A histidine sits between an aspartate and a proline on a loop of our target, a PIN domain-containing protein. Together with nearby helices and loops, it forms the site for a nanobody. However plausible they look, the structures and binding effects described here are all computed, not measured.

Target sequence: MKLLLDTHLLLWVAADHPALPDEARAVIEDEDNQLYSSVASMWELVIKSSLGRDDFQVDARVLRRSLIDAGYEELSIESQHAFEVATLPALHRDPFDRLLVGQAISEGIVLLTHDDQIKPYDFAPVRYV

Starting nanobody: QVQLVESGGGMVQPGGSLRLSCAASGFTFSDAYMSWVRRAPGKGPEWVSYINNIGNQTIYADSVKGRFTISRDNAKNTLYLQMNSLKPEDTALYYCARTVLKKHGHKIYWGQGTQVTVSS

Co-folded model of the target and the binder:
């Protein structure tokens, strides 16, 4: 299965953070799964870190290097991803989350998330963990 | 070769303080996420605290919040744990740990540990 991790899951898995849910850990550790990170998550880190967000005080270049070196696939942002966002109902306003959902739909990749605000996208390939 | 060498343990009375150090070599310390882990007698490992690579995000186990402070000096390649208000249940072998992400898991590098004993 192809899994796109949302930004918080990327932060938690890279750090082996105790907040990483047990179900998320089990899915990530399953060798049959292909793991993806989005450039949108790197962009989110840069923006939210510069705004002083405590949960985003991570060097995006170091995180990206760690993910690449571990063998995660990097998902670029393409025009069709942005176009897919326009089809999403206004369930919440976070542009980074909406772009991740749009990428998941467009690429046929399952978005793995612990975020309750993404959970209502039950028409999209989203897996709540 | 990755090496982590802990020091600063010892015997203290309840309410006392200790500062642990961990000297790191064989990797780019300023890129690494670091943790302290402890092993009490007859128990498995217990995660104590975490610090990100630049030192601006720290997290603590509930059992040590408000008493322990993790810090790092990237210029000296050294990780620290300041332990205040020590209790007998803090008695353990304390390890400095570096976690390296692998595709489907993690590899954890440990030091040999430093003993902390809190007793009357």

Each step mutates the running best, initially this nanobody, and only mutations that come out ahead are carried forward.

Problem: Binder Q57 grazes target D54, D55 and Q57. In CDR3, K103, H104 and H106 hydrogen-bond to the target backbone at A70, around D30 and at V13, respectively. What does Q57T/K103H/H104K/H106Y do?

Solution: It is predicted to be deleterious. The variant cannot be placed reliably on the target, and no single mutation can be blamed.

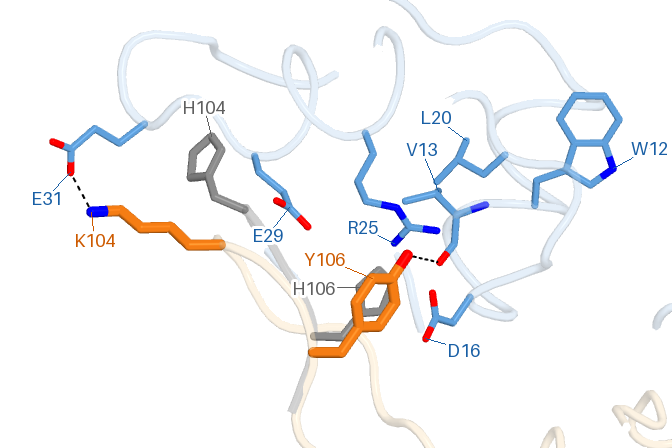
H104K and H106Y near target V13, D16, E29 and E31, with old side chains gray, new ones orange and target residues blue. Here and below, any dashes link polar atoms that lie close in one sampled model; the text goes by what most predictions agree on, which may be fewer bonds.

Problem: Binder L101 nestles against target V13, A14, L67, A70 and Y72. How does L101W fare?

Solution: It comes out far behind in the prediction, with no dependable pose. The patch is hydrophobic, but tryptophan is probably too bulky for it.

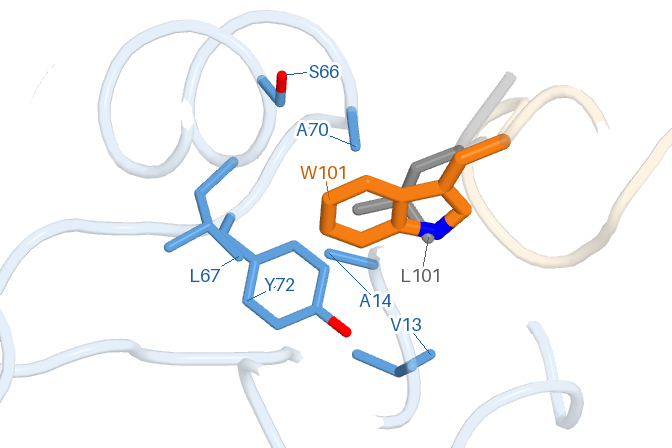
L101W among target V13, A14, L67, A70 and Y72.

Problem: Binder Y33 rests on target A14 and A15, and binder N53 brushes target D59 and V62. What if both change along with that leucine and the backbone-bonded K103, in Y33I/N53V/L101R/K103Y?

Solution: The set is predicted to be strongly deleterious. Its placement is uncertain; putting arginine's charge on the hydrophobic patch is one possible cause.

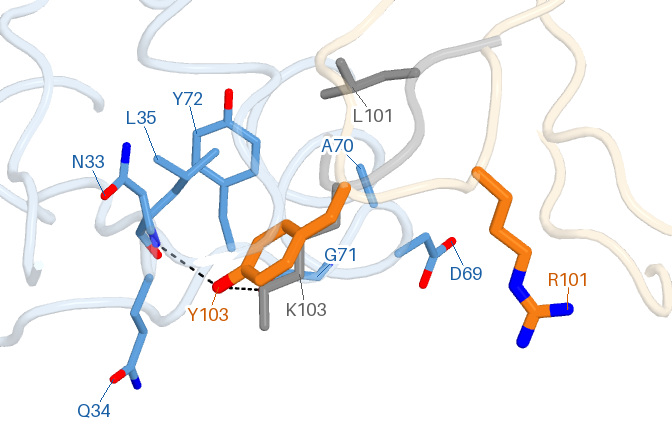
K103Y and L101R with target L35, A70, G71 and Y72.

Problem: In CDR1, D31 leans on target V62. What follows from D31A?

Solution: The variant falls behind in the prediction. Alanine may be too short to keep the contact, though there is no trustworthy pose to check.

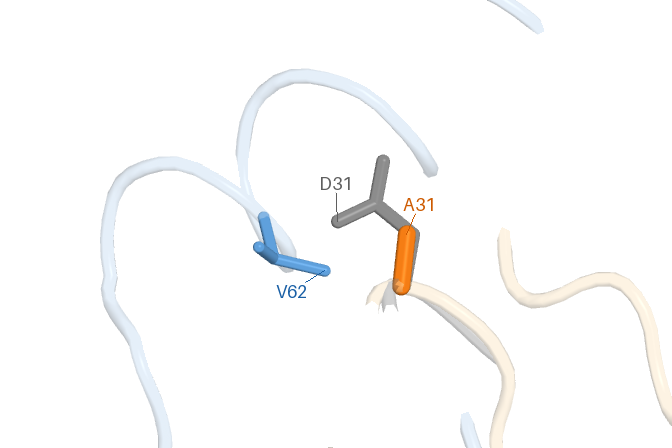
D31A beside target V62, overlaid on the earlier pose.

Problem: In CDR2, Y50 lies against target A15 and H17, the loop histidine. What about Y50N?

Solution: It lands far behind in the prediction, its position unresolved. A small amide probably cannot replace the ring's broad packing surface.

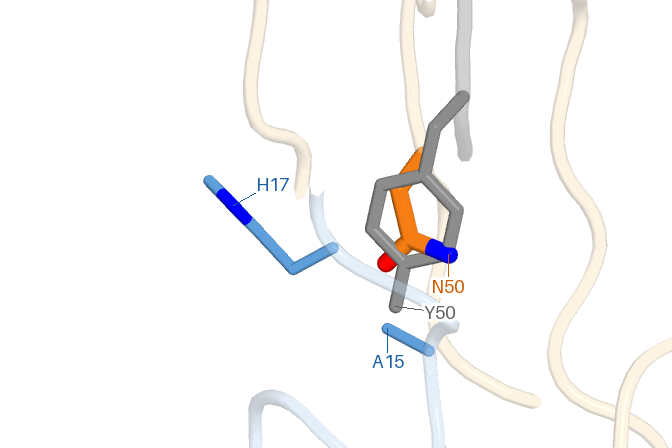
Y50N beside target A15 and H17.

Problem: Return to binder L101, on the target patch around V13 and Y72. How does L101F compare with the running best?

Solution: It is predicted to be deleterious, though less so than tryptophan. No reliable pose emerges, but a flat ring may fit less well than branched leucine.

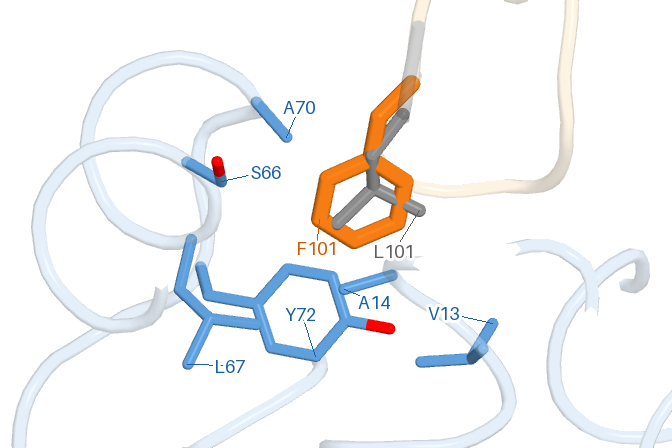
L101F among target V13, A14, L67, A70 and Y72.

Problem: And L101H, replacing the same leucine on the same patch?

Solution: Histidine comes out far behind in the prediction, again without a settled pose. It plausibly adds the cost of burying polar atoms to an awkward ring shape.

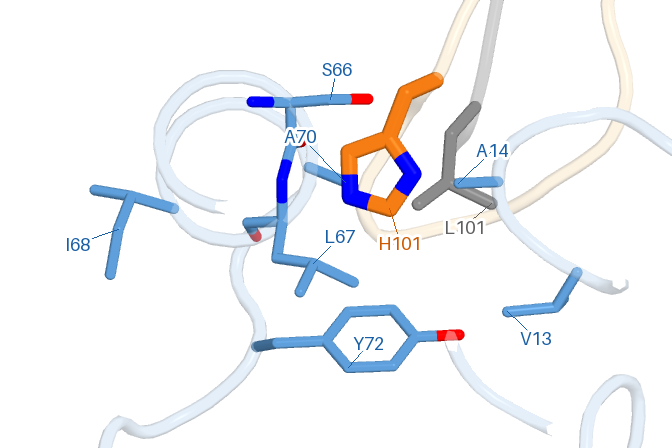
L101H overlaid on the earlier pose, among target V13, A14, L67 and Y72.

Problem: Binder D31 touches target V62, while binder N53, K102 and I108 only skim the target, near D59, A70 and D16 respectively. What does D31A/N53S/K102D/I108R bring?

Solution: A strongly deleterious effect is predicted, and the new contacts are uncertain. D31A already trails alone, and the others may add to the loss.

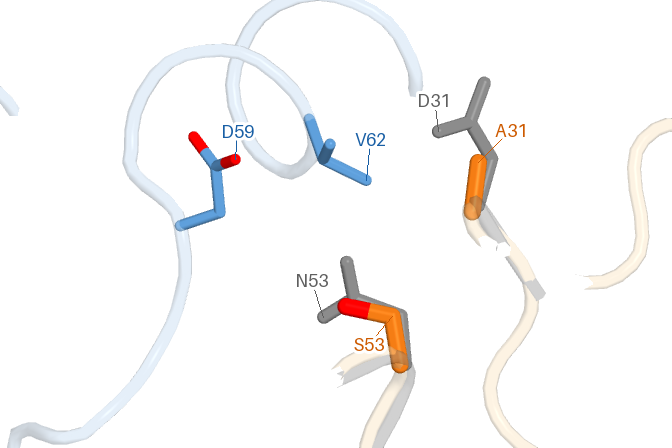
D31A and N53S near target D59 and V62, overlaid on the earlier pose.

Problem: Binder N52 hydrogen-bonds to the backbone of target Q57. What happens with N52D?

Solution: It is predicted to be neutral, so asparagine stays. The bond gives way to a faint contact, suggesting that it contributes little.

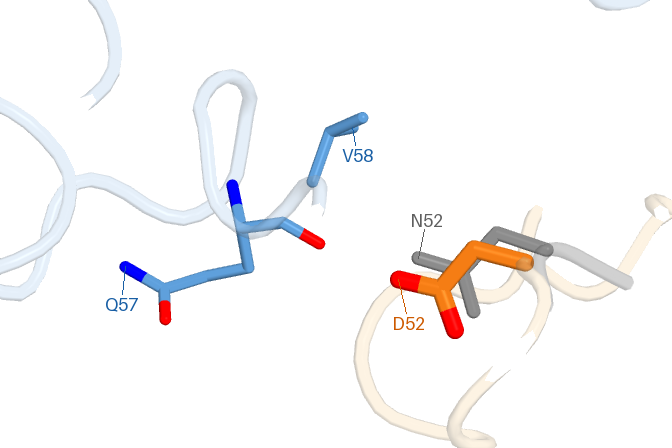
N52D beside target Q57 and V58.

Problem: Binder Y50 covers target A15 and H17, binder H104 bonds to the target backbone at I28, D30 and N33, and binder N53 and G105 make glancing contacts. Where does Y50R/N53D/H104V/G105N land?

Solution: Far behind in the prediction, with no clear placement. Losing two interface rings may be responsible, but the mutations cannot be separated.

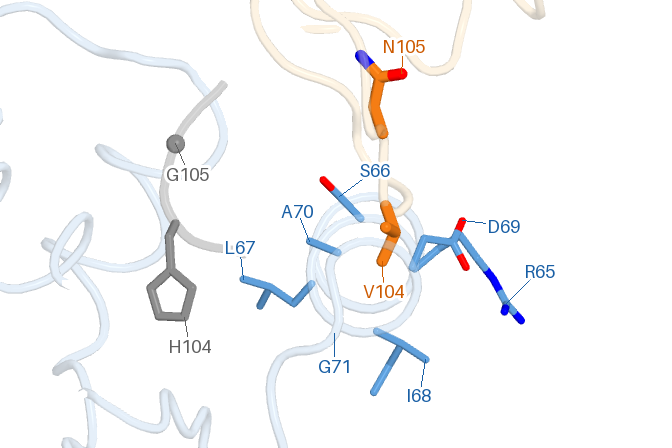
H104V and G105N overlaid on the earlier pose, with target R65 through G71.

Problem: In CDR3, K102 lightly brushes target A70 and Y72. What does the charge reversal K102E do?

Solution: It is predicted to be beneficial and becomes the running best. Glutamate brushes the same residues just as lightly, so the contacts do not explain the gain.

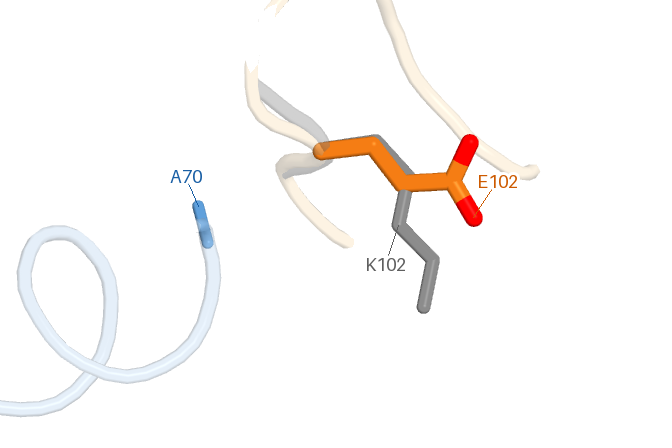
K102E beside target A70.

Problem: Binder E102 skims target A70 and Y72, while binder K103, H104 and H106 bond to the target backbone at A70, at I28 and D30, and at V13. What of E102T/K103R/H104R/H106Y?

Solution: It comes out far behind in the prediction. Binder R104 gains a salt bridge to target E31, and binder Y106 keeps the bond to target V13. However, positions 103 and 104 both lose their backbone bonds, which may outweigh the new charge pair.

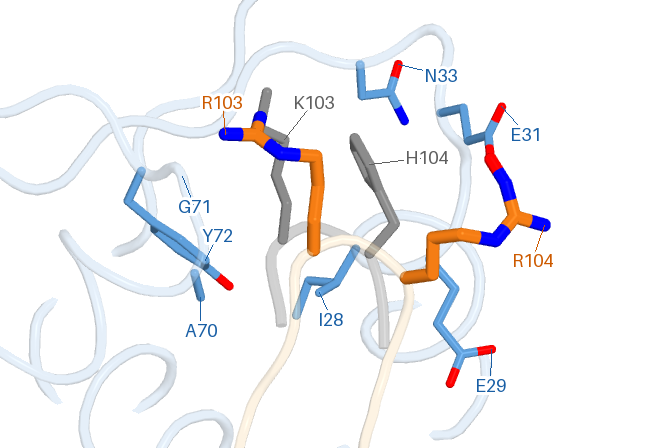
H104R and K103R near target I28, E31, A70 and G71.

Problem: Besides its backbone bonds, binder H104 presses against target E29, D30, E31 and L35. How does H104R fare alone?

Solution: It is predicted to be deleterious. Arginine merely rests on target E31, and binder L101 loses target L67. A flexible chain seems a poor substitute for a ring here, even beside acidic residues.

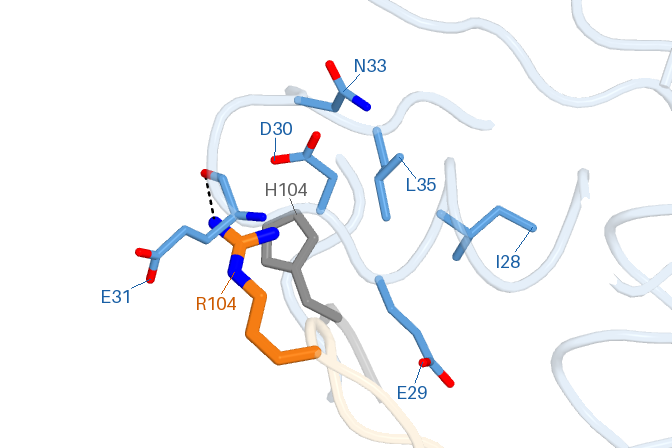
H104R with target I28 through E31, N33 and L35.

Problem: Binder Y50 still lies on target A15 and H17. What does Y50W change?

Solution: The prediction is neutral, and tyrosine stays. Tryptophan keeps both contacts and bonds to the backbone of target A15, while binder N56 loses its bond to target Q57. Gain and loss may cancel.

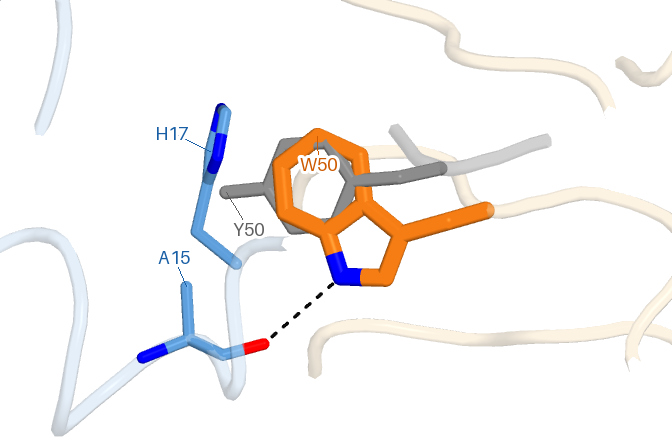
Y50W beside target A15 and H17.

Problem: Binder Y50 meets the histidine loop, N53 grazes target D59 and V62, T99 touches target D16, and H104 holds the acidic stretch around target D30. What about Y50F/N53P/T99S/H104F?

Solution: It comes out ahead in the prediction and is the new running best. Binder F50 extends its packing to target P18, binder S99 hydrogen-bonds to target D16, and binder F104 lies along target E29 to E31 without histidine's backbone bonds. Hydrogen bonds to target Q57 also disappear. A better fit to the histidine loop may compensate, though no mutation can be credited alone.

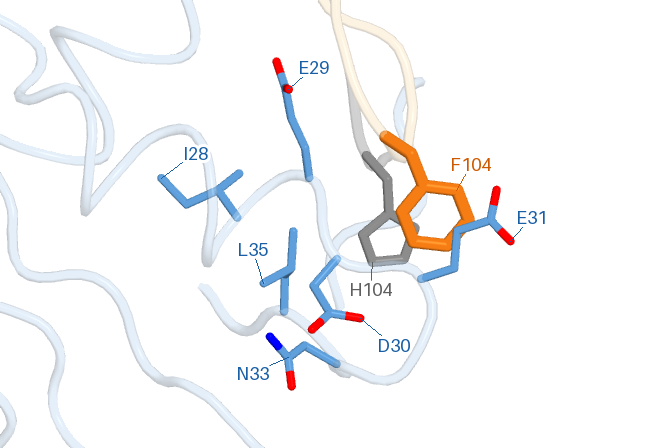
H104F with target I28 through E31, N33 and L35.

Problem: Binder K103 pairs its backbone with that of target A70. What does K103R do by itself?

Solution: It is predicted to be beneficial and joins the running best. Arginine touches target L35 and bonds to the target backbone at I28, D30 and N33, the original partners of binder H104. Beside R104, the same arginine makes no such bonds, so its value probably depends on its surroundings, including an F104 that leaves those partners free.

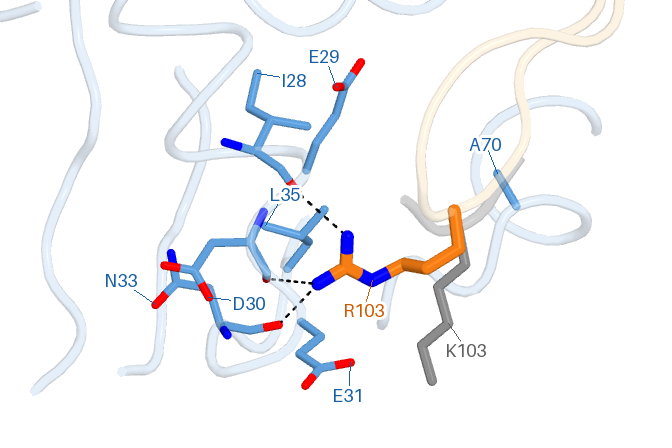
K103R among target I28, D30, N33, L35 and A70.

Problem: Binder Q57 now makes faint contact with target H17, D54 and D55. How does Q57H fare?

Solution: It comes out behind in the prediction. The new histidine hydrogen-bonds to target H17, so the contacts leave the loss unexplained.

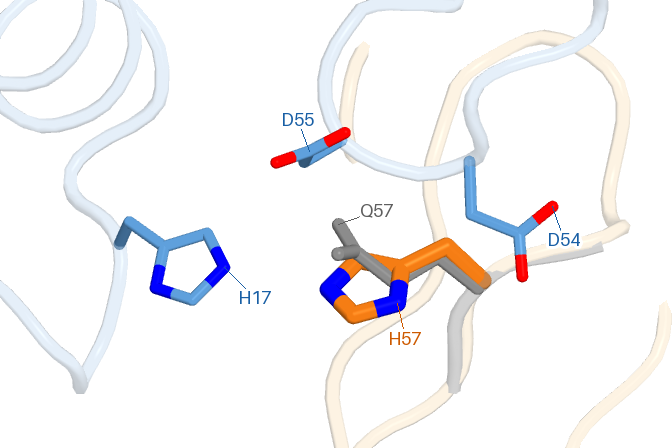
Binder Q57H near target H17, D54 and D55.

The overall best carries Y50F/N53P/T99S/K102E/K103R/H104F. It comes out far ahead of the start in the prediction, with a confidently modelled interface.

Final nanobody: QVQLVESGGGMVQPGGSLRLSCAASGFTFSDAYMSWVRRAPGKGPEWVSFINPIGNQTIYADSVKGRFTISRDNAKNTLYLQMNSLKPEDTALYYCARSVLERFGHKIYWGQGTQVTVSS

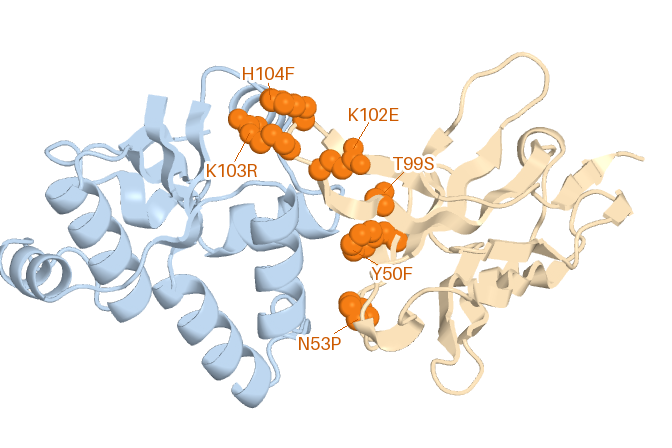
The final complex, with the target pale blue, the binder pale orange and side chains that differ from the start as orange spheres.

So what does this target want? The predictions favor leucine at binder position 101, against target V13, A14, A70 and Y72. They favor an aromatic ring at binder position 50 against target A15 and H17, in a combination that also offers a serine at 99 to target D16. The target backbone at I28, D30 and N33 appears to want a hydrogen-bond donor, best supplied here by binder R103 with F104 packed alongside. Glutamate is preferred to lysine at binder position 102, while binder D31 and H106 keep their contacts with target V62 and V13.

The predictions argue against rings or polar groups at binder position 101, a small amide at 50, alanine at 31, histidine at 57 and arginine at 104. An added salt bridge or hydrogen bond is no guarantee of better predicted binding, especially when it comes at the expense of packing and backbone bonds.